A binder for this site on a GFA family protein from Sphingomonadaceae has to satisfy mixed chemistry. Methionines, prolines and aromatic rings offer nonpolar surface, but they lie among acidic and basic side chains, many of them on loops. Covering the nonpolar parts risks burying a charge or a backbone group without a partner.

Target sequence: MIIASCHCGGVELELPRAPEEILQCNCSICRKSGFMGVYYRDGEVAVRGAVDGYVRSDMAEPPCMTMWRCKTCGILTHWTLLDEWPYADMPRPDRMGVNARLLDPALIEGLPVQHNDGASM

Starting nanobody (VHH) sequence: QVQLVESGGGLVQPRGSLRLSCAASGFLSSFFYVSWYRQAPGKEREMVSTIGYFDDEINYSDSVKGRFTISRDNAKNTVYLHMNSLKPEDTAVYYCNAFSFHHRPWGQGTQVTVSS

This is the structural model for those sequences.
Amino acid sequence: MIIASCHCGGVELELPRAPEEILQCNCSICRKSGFMGVYYRDGEVAVRGAVDGYVRSDMAEPPCMTMWRCKTCGILTHWTLLDEWPYADMPRPDRMGVNARLLDPALIEGLPVQHNDGASM
Amino acid sequence: QVQLVESGGGLVQPRGSLRLSCAASGFLSSFFYVSWYRQAPGKEREMVSTIGYFDDEINYSDSVKGRFTISRDNAKNTVYLHMNSLKPEDTAVYYCNAFSFHHRPWGQGTQVTVSS
């Protein structure tokens, strides 16, 4: 079990295992915020502390993703997909993302990086 | 934009095997799902198999379950369809498709023909 936290310590994420790869997206929110993705199954990351959500309005219509941040220090901590999945032609993915920058650097050093092209998606 | 290119189709005897490949020009982790579809002459395009990011996000249509296996190689940005115990009714053009927010690219297809 691994604990990742924001800068002020107000939000903690409890991860069931160390990540095996980094998902670095070039989309505007990841580029502007520095978010580095690691994926987990929905529900296997426990989140403690006060967070604010931003439902991304810059993606597909209807929106399907919330970016979460620490309410106090503003660090982006994770994203989740909406429980009410808006796309009838594909099942809701069992996926959420954690900001790898919140992890101990030793846990992410040297991991392979997948350079997702979110800007073209 | 990410492009998908299928390969590996061909003519095969009944009960034979083929491996189809779907090579993506970008990282597979950019997609929620990558799927194989097929279309036989005069028939509707139908889903064959789909694969997500995690190992338990794999699904098969009933007509191929137990005979086909979908897999991926993230280092090569390639999704595979391993087809075993092939039957004449598997004859079709096989298409690779990916799902993301804005784009749902299709490959141009690869023909699989199972001789009778």
């Amino acid at each position: 079990m691994i604990i990742a936290s924001c800068h002020c310590g107000g939000v903690e994420l409890e991860l069931p295992r160390a990540p095996e790869e980094i998902l670095q997206c070039n989309c505007s929110i990841c580029r502007k915020s520095g978010f580095m993705g690691v994926y987990y199954r929905d529900g296997e990351v426990a989140v403690r502390g006060a967070v604010d959500g931003y439902v991304r309005s810059d993606m597909a219509e209807p929106p399907c993703m919330t970016m979460w941040r620490c309410k106090t220090c503003g660090i982006l901590t994770h994203w989740t997909l909406l429980d009410e999945w808006p796309y009838a032609d594909m099942p809701r993915p069992d996926r959420m993302g954690v900001n790898a920058r919140l992890l101990d650097p030793a846990l992410i050093e040297g991991l392979p990086v997948q350079h997702n092209d979110g800007a073209s998606m | 934009q990410v492009q998908l290119v299928e390969s590996g189709g061909g003519l095969v005897q009944p009960r034979g095997s083929l491996r189809l490949s779907c090579a993506a020009s970008g990282f597979l982790s950019s997609f929620f799902y990558v799927s194989w579809y097929r279309q036989a002459p005069g028939k509707e395009r139908e889903m064959v198999s789909t694969i997500g990011y995690f190992d338990d996000e794999i699904n098969y249509s009933d007509s191929v379950k137990g005979r086909f296996t979908i897999s991926r190689d993230n280092a090569k940005n390639t999704v595979y369809l391993h087809m075993n115990s092939l039957k004449p009714e598997d004859t079709a053009v096989y298409y690779c498709n990916a799902f993301s927010f804005h784009h749902r690219p299709w490959g141009q297809g690869t023909q699989v023909t199972v001789s009778s």

All structures and binding outcomes here are computed predictions, with no assay behind them. Residues are numbered sequentially along each chain, without an antibody numbering scheme. Every replacement was in the binder, whose three binding loops are CDR1, CDR2 and CDR3.

## Round 1: positions 53 and 104

Tyr53 to Phe in CDR2, with Arg104 to Phe in CDR3, was predicted to be harmful. Tyr53 had hydrogen-bonded to target Glu21 and rested against Tyr39 and Arg95; lacking the hydroxyl, Phe53 held no lasting contact. Phe104 traded a salt bridge with target Asp89 for contact with Met59, Cys64, Tyr87 and Met90, and the binder moved. The new nonpolar contacts apparently did not repay the polar losses.

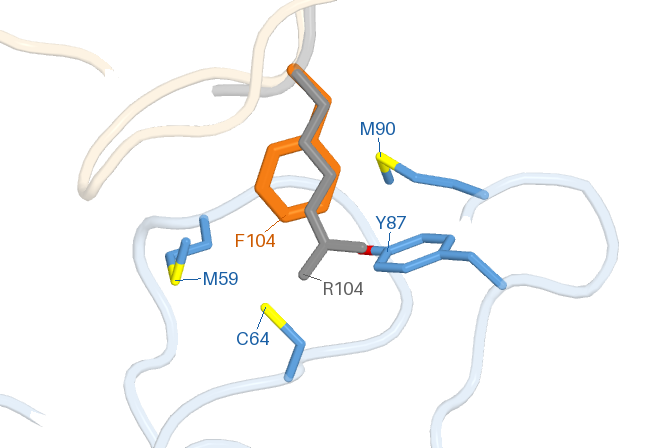
Arg104 to Phe near target Met59, Cys64, Tyr87 and Met90, with the old binder laid onto the new pose, the old side chain gray, the new one orange and target residues blue. Dashes in these pictures mark polar contacts in a single prediction; the text counts only contacts that most of the models share.

## Round 2: positions 53, 54 and 56

Tyr53 to Phe, Phe54 to Tyr and Asp56 to Met, all in CDR2, were predicted to be very harmful. The binder could no longer be placed reliably. Phe54 had lain against target Tyr39, Tyr40, Arg41 and Arg95, and Asp56 had formed a salt bridge with Arg41. Removing that charge along with the Tyr53 hydroxyl may have left the loop poorly anchored.

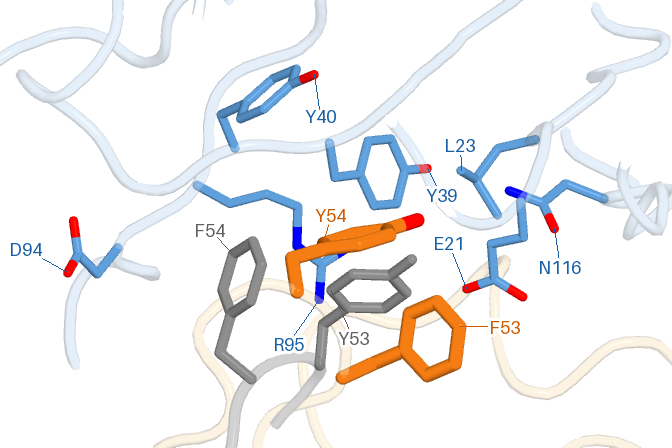
Phe54 to Tyr and Tyr53 to Phe, laid onto the earlier design's pose, near target Glu21, Tyr39, Tyr40 and Arg95.

## Round 3: positions 34, 53 and 104

Val34 to Met in CDR1, added to Tyr53 to Phe and Arg104 to Phe, gave another combination predicted to be harmful. Neither residue at position 34 engaged the target. The bonds to target Glu21 and Asp89 were lost again, and in an altered pose Phe104 met only Tyr87. The starting sequence remained the best design so far.

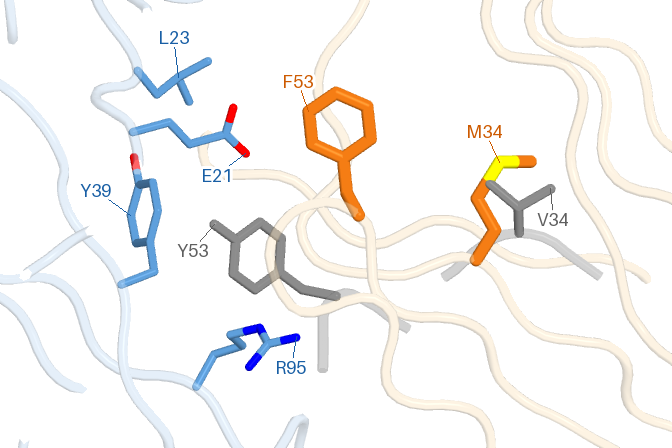
Tyr53 to Phe and Val34 to Met, with target Glu21, Leu23, Tyr39 and Arg95.

## Round 4: positions 33, 53 and 56

Tyr33 to Phe in CDR1, with Tyr53 to Asn and Asp56 to Asn in CDR2, was predicted to do great harm. No dependable pose emerged. Tyr33 had hydrogen-bonded to the backbone of target Pro91 and Arg92, which a phenylalanine side chain cannot do. The asparagines also removed a ring and a charge, so the cause could not be singled out.

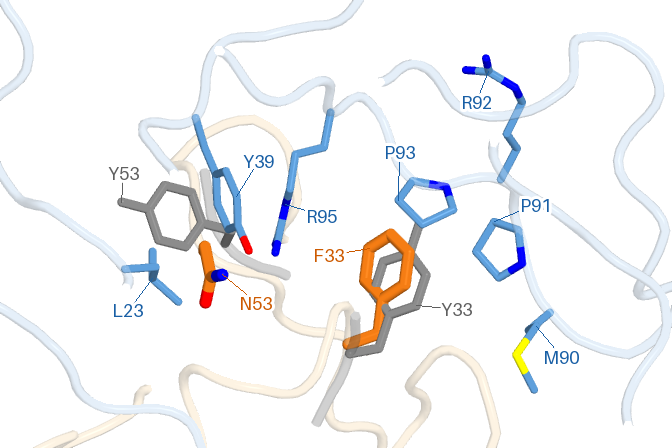
Tyr33 to Phe and Tyr53 to Asn, with target Tyr39, Met90 to Pro93, and Arg95.

## Round 5: positions 53 and 104

For Tyr53 to Leu and Arg104 to His, the prediction was severe harm, with the binder's placement left uncertain. Leucine cannot hydrogen-bond to target Glu21, and histidine, shorter and mostly neutral, is a poor substitute for arginine opposite target Asp89.

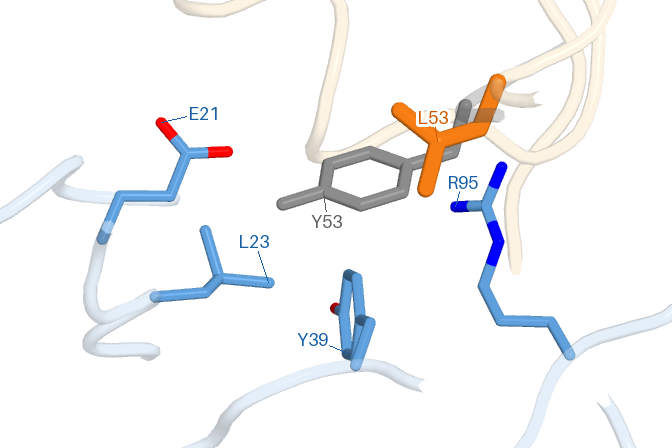
Tyr53 to Leu beside target Glu21, Leu23, Tyr39 and Arg95.

## Round 6: positions 33 and 55

Tyr33 to His in CDR1 and Asp55 to Thr in CDR2 were together predicted to be strongly harmful. No trustworthy complex resulted. Asp55 had only grazed target Arg41, whereas Tyr33 had covered Met90, Pro91 and Pro93. That made position 33 the likelier cause, although the pair was never separated.

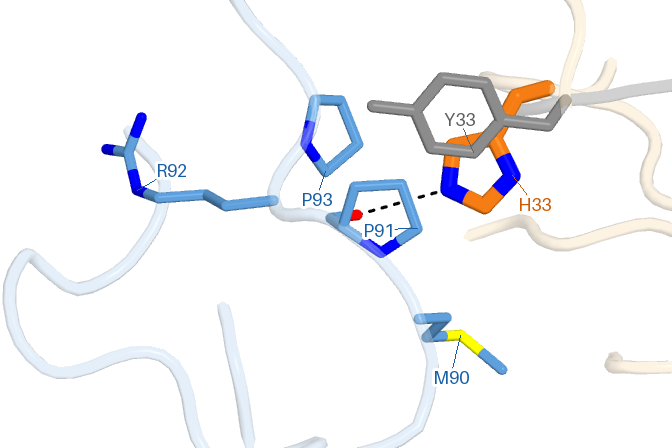
Tyr33 to His beside target Met90, Pro91, Arg92 and Pro93.

## Round 7: positions 28 and 33

Leu28 to Thr and Tyr33 to Asn, both in CDR1, were predicted to be helpful. Thr28 reached target Gln114, where leucine had made no lasting contact. Asn33 gave up tyrosine's backbone bonds but stayed against target Pro93 and hydrogen-bonded to Arg95. The binder resettled, and its Gly26 formed a backbone bond with target Asp117. A compact polar residue at 33 may have allowed this fit. Both replacements were carried forward.

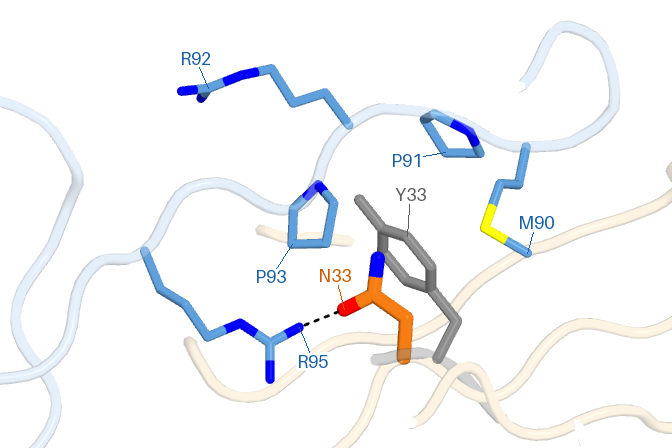
Tyr33 to Asn, with target Met90 to Pro93 and Arg95.

## Round 8: positions 28 and 32

Harm was predicted for Thr28 to Gln with Phe32 to Arg in CDR1. Arg32 gained a salt bridge to target Glu21, but the ring's contacts with Asn116 and Met121 disappeared. Gln28 no longer rested on target Gln114, and the backbone bond from binder Gly26 was lost. The new charge pair seemed too little compensation.

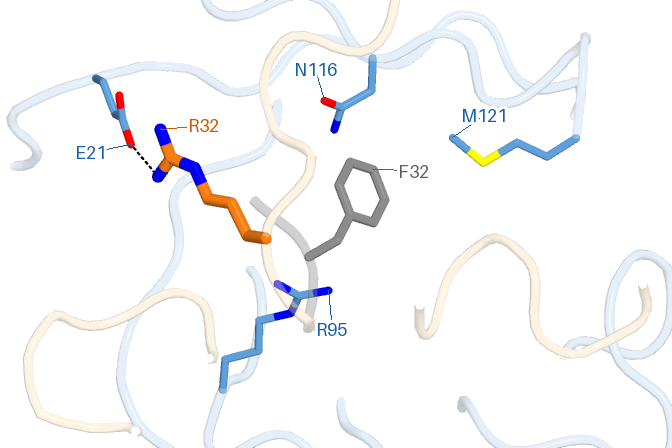
Phe32 to Arg among target Glu21, Arg95, Asn116 and Met121.

## Round 9: positions 52, 56 and 97

Gly52 to Leu and Asp56 to Leu in CDR2, with Asn97 to Ile in CDR3, were predicted to be highly harmful. The complex became too uncertain to read. Leu56 could not keep the salt bridge to target Arg41. Gly52 and Asn97 had just brushed target Arg95 and Met90, respectively, so bulk there may have crowded the interface or disturbed the loops.

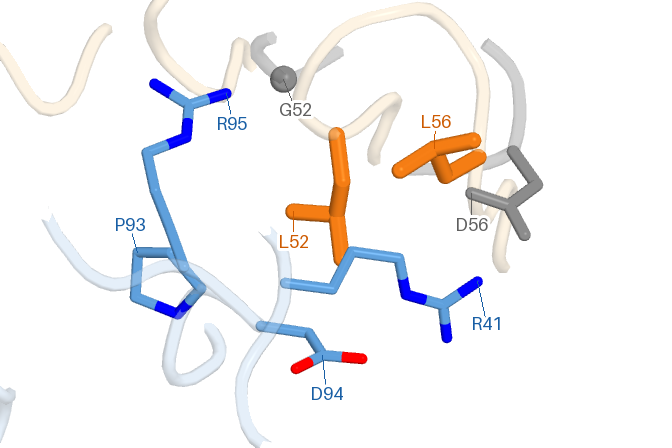
Asp56 to Leu and Gly52 to Leu near target Arg41, Pro93, Asp94 and Arg95.

## Round 10: positions 31, 33 and 105

Phe31 to Asn and Asn33 to Gly in CDR1, plus Pro105 to Ala in CDR3, came out as very harmful in the prediction. Phe31 had spread across target Glu21, Ile22, Leu23, Tyr39 and Gln114; Asn31 retained only Leu23 and the backbone bond to Arg95. Gly33 lost the hydrogen bond to target Arg95, and Ala105 scarcely reached Met121. The smaller residues probably left the interface underfilled.

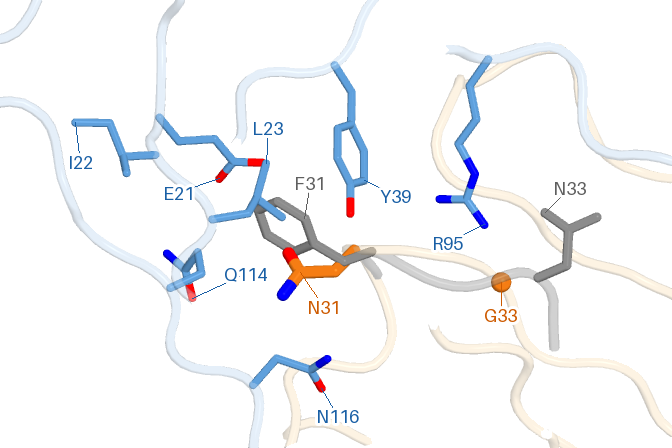
Phe31 to Asn and Asn33 to Gly, with target Glu21, Leu23, Tyr39, Arg95 and Gln114.

## Round 11: positions 26, 27 and 57

Gly26 to Ala and Phe27 to Asn in CDR1, with Glu57 to Tyr in CDR2, were predicted to be harmless, changing little overall. As the binder repositioned, Ala26 lost the bond to target Asp117, and Asn27 exchanged contact with Met121 for a hydrogen bond to Gln114. At position 57, the hydrogen bond moved from the backbone of target Asp94 to that of Arg92. Gains and losses appeared to cancel, and the round 7 design stayed.

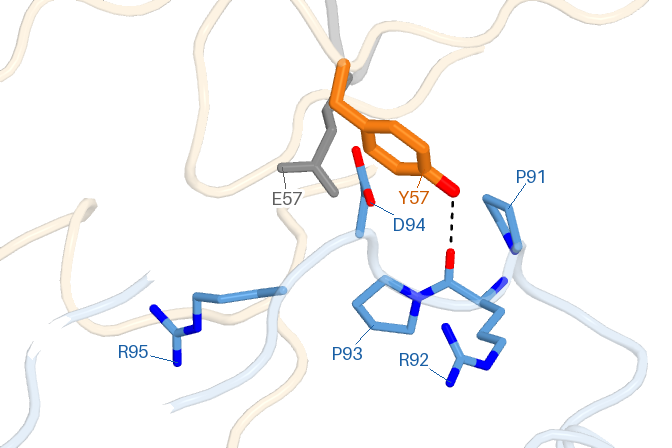
Glu57 to Tyr alongside target Pro91 to Arg95.

## Round 12: positions 26, 99 and 103

Gly26 to Asp in CDR1, with Phe99 to Arg and His103 to Ile in CDR3, was predicted to be seriously harmful. Asp26 put a negative charge beside target Asp117 in place of the backbone bond. Arg99 paired with target Glu61 but lost the ring's contacts with Cys64 and Trp85, a largely nonpolar patch unlikely to welcome charge. Ile103 still touched target Met121 but no longer hydrogen-bonded to its backbone.

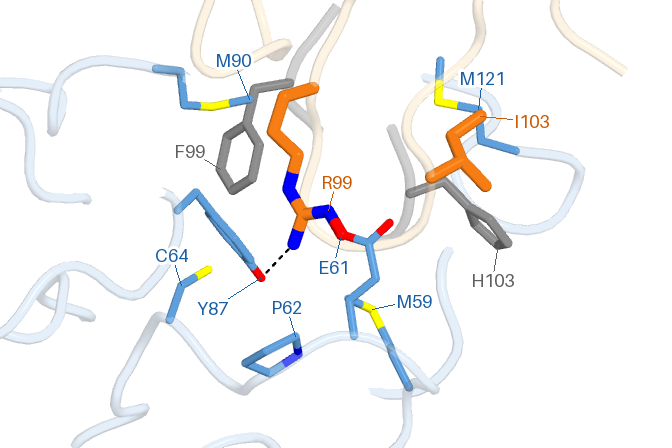
Phe99 to Arg and His103 to Ile, with target Glu61, Cys64, Tyr87, Met90 and Met121.

## Round 13: positions 33, 52 and 97

Asn33 to Tyr in CDR1, Gly52 to Gln in CDR2 and Asn97 to Val in CDR3 were predicted to cause major harm. No credible pose remained. Tyr33 had been compatible with a defined complex at the start, so suspicion fell on positions 52 and 97, also altered in round 9. Crowding near target Arg95 was one possible reason.

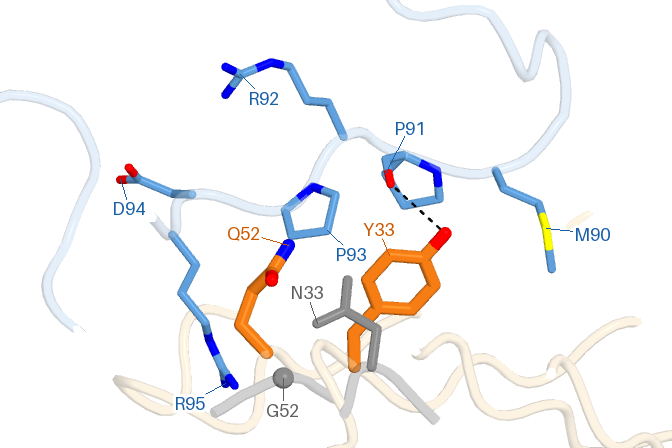
Asn33 to Tyr and Gly52 to Gln along target Met90 to Arg95.

## Round 14: positions 30, 54 and 59

Ser30 to Arg in CDR1, with Phe54 to His and Asn59 to Tyr in CDR2, was predicted to be helpful. Previously unengaged, position 30 now formed a salt bridge with target Glu21, while the Phe32 ring sacrificed in round 8 remained. His54 left target Tyr40 and Arg95 but stayed against Arg41 and hydrogen-bonded to the Asp94 backbone. Tyr59 lay against target Pro91, which asparagine had hardly reached. Any of these could have contributed, and all three entered the best design so far.

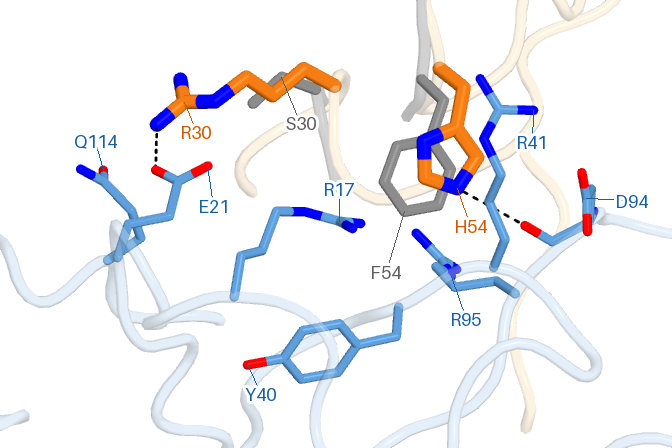
Phe54 to His and Ser30 to Arg, with target Glu21, Tyr40, Arg41, Asp94 and Arg95.

## Round 15: positions 33 and 35

Asn33 to Asp and Ser35 to Pro, in CDR1, were predicted to be harmful. Asn33 had by then been hydrogen-bonding to the backbone of target Pro91. Asp33, unable to donate that bond, formed a salt bridge with target Arg95 instead. Pro35 lost serine's faint contact with target Met90 and may also have strained the binder's backbone.

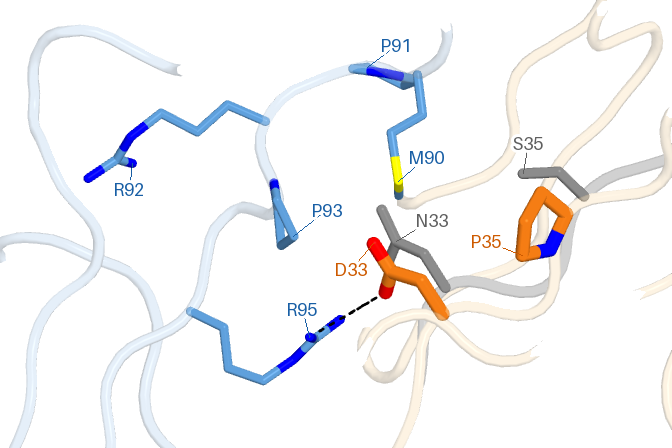
Asn33 to Asp and Ser35 to Pro near target Met90 to Pro93 and Arg95.

## Round 16: positions 27, 34 and 100

The prediction for Phe27 to Leu and Val34 to Met in CDR1, with Ser100 to Val in CDR3, was helpful. Leu27 touched target Met121 more lightly than phenylalanine had, Met34 stayed clear of the target, and Val100 kept serine's contact with Met121. Valine may suit that nonpolar neighbor, and binder Phe32 and Asn33 newly met target Leu23 and Met90, respectively. Still, the contacts did not clearly explain the gain. All three replacements were kept.

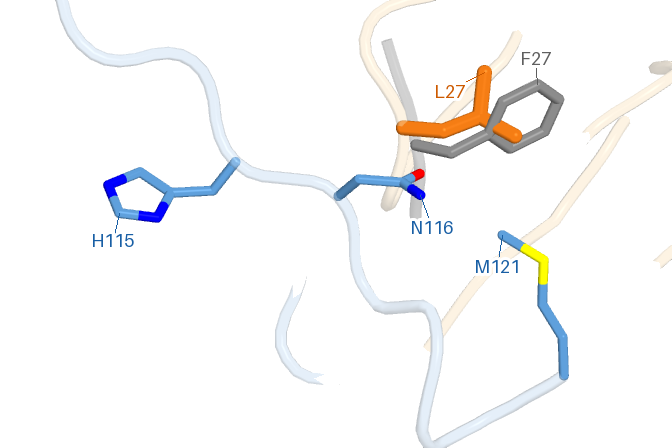
Phe27 to Leu beside target His115, Asn116 and Met121.

## Round 17: positions 54, 59 and 104

Returning His54 to Phe and Tyr59 to Asn in CDR2, while changing Arg104 to Phe in CDR3, was predicted to be harmful. The hydrogen bond from position 54 to target Asp94 vanished, and position 59 drew back from Pro91. Phe104 found target Ala60, Tyr87 and Met90 at the cost of the Asp89 salt bridge. As in rounds 1 and 3, that exchange accompanied a poorer prediction.

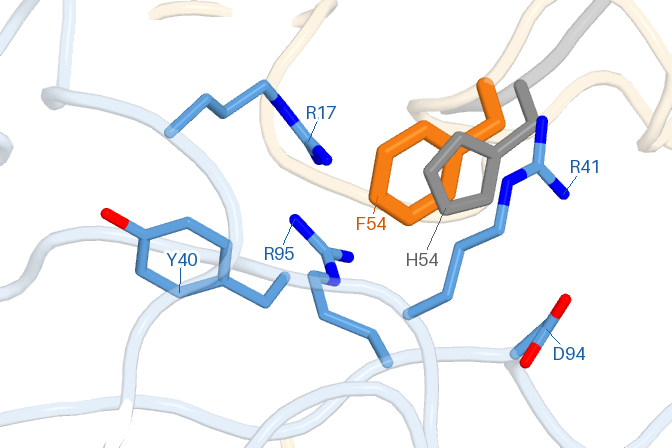
His54 to Phe near target Tyr40, Arg41, Asp94 and Arg95.

## Round 18: positions 30, 33 and 50

Arg30 to Ile and Asn33 to Gly in CDR1, with Thr50 to Leu in CDR2, were predicted to be extremely harmful. Ile30 could not pair with target Glu21, and Gly33 lost both the Met90 contact and the bond to the Pro91 backbone. Leu50 merely preserved threonine's contact with target Pro91, so the losses in CDR1 were the more plausible cause.

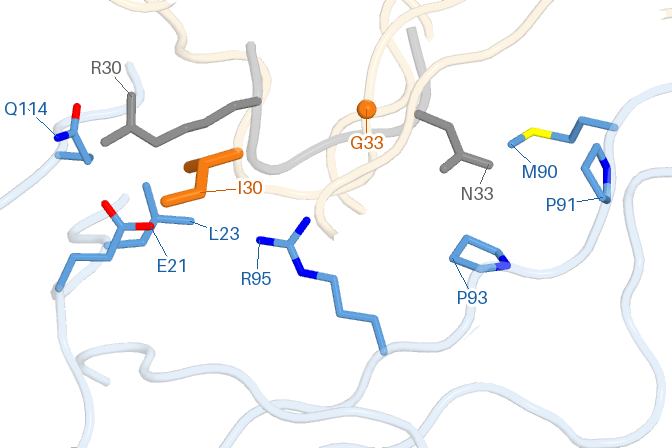
Arg30 to Ile and Asn33 to Gly, with target Glu21, Met90, Pro91, Pro93 and Arg95.

## The resulting design

The round 16 design was the best overall, predicted to bind far better than the start and with a confidently modelled interface. It carried Phe27 to Leu, Leu28 to Thr, Ser30 to Arg, Tyr33 to Asn, Val34 to Met, Phe54 to His, Asn59 to Tyr and Ser100 to Val.

Final sequence: QVQLVESGGGLVQPRGSLRLSCAASGLTSRFFNMSWYRQAPGKEREMVSTIGYHDDEIYYSDSVKGRFTISRDNAKNTVYLHMNSLKPEDTAVYYCNAFVFHHRPWGQGTQVTVSS

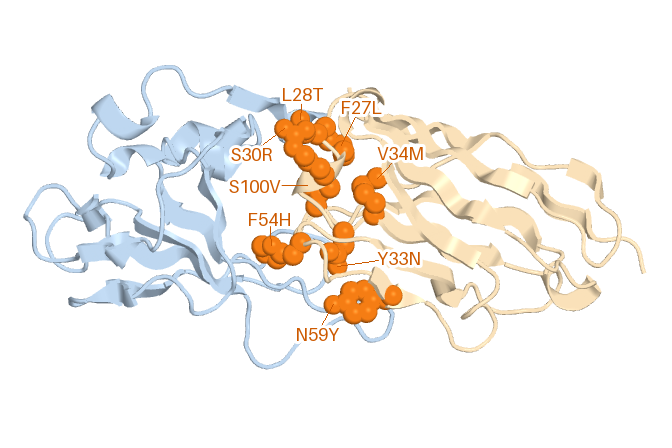
The final complex, with the target pale blue, the binder pale orange and side chains that differ from the start as orange spheres.

Because replacements always came in groups, preferences at single positions remain inferences. The predictions favored an aromatic core: binder Phe31 and Phe32 around target Leu23, Phe99 against Cys64, Trp85, Tyr87 and Met90, and Phe101 against Met65, Trp79 and Leu81. Around it they favored complementary charges, with binder Arg30 opposite target Glu21, Asp56 opposite Arg41 and Arg104 opposite Asp89.

Along the target's Met90 to Arg95 loop, they favored a compact hydrogen-bond donor such as Asn at binder position 33, a polar ring such as His at 54, and Tyr at 53 and 59. Small residues at binder positions 26 and 28 suited target Asp117 and Gln114, respectively, and Val100 lay against target Met121.

The predictions argued against trading the rings at binder positions 32 or 99 for salt bridges, or giving up existing salt bridges for nonpolar side chains. Designs also fared worse with an acid facing target Asp117, a small side chain at binder position 31, glycine at 33, or bulk at 52 combined with a branched nonpolar residue at 97.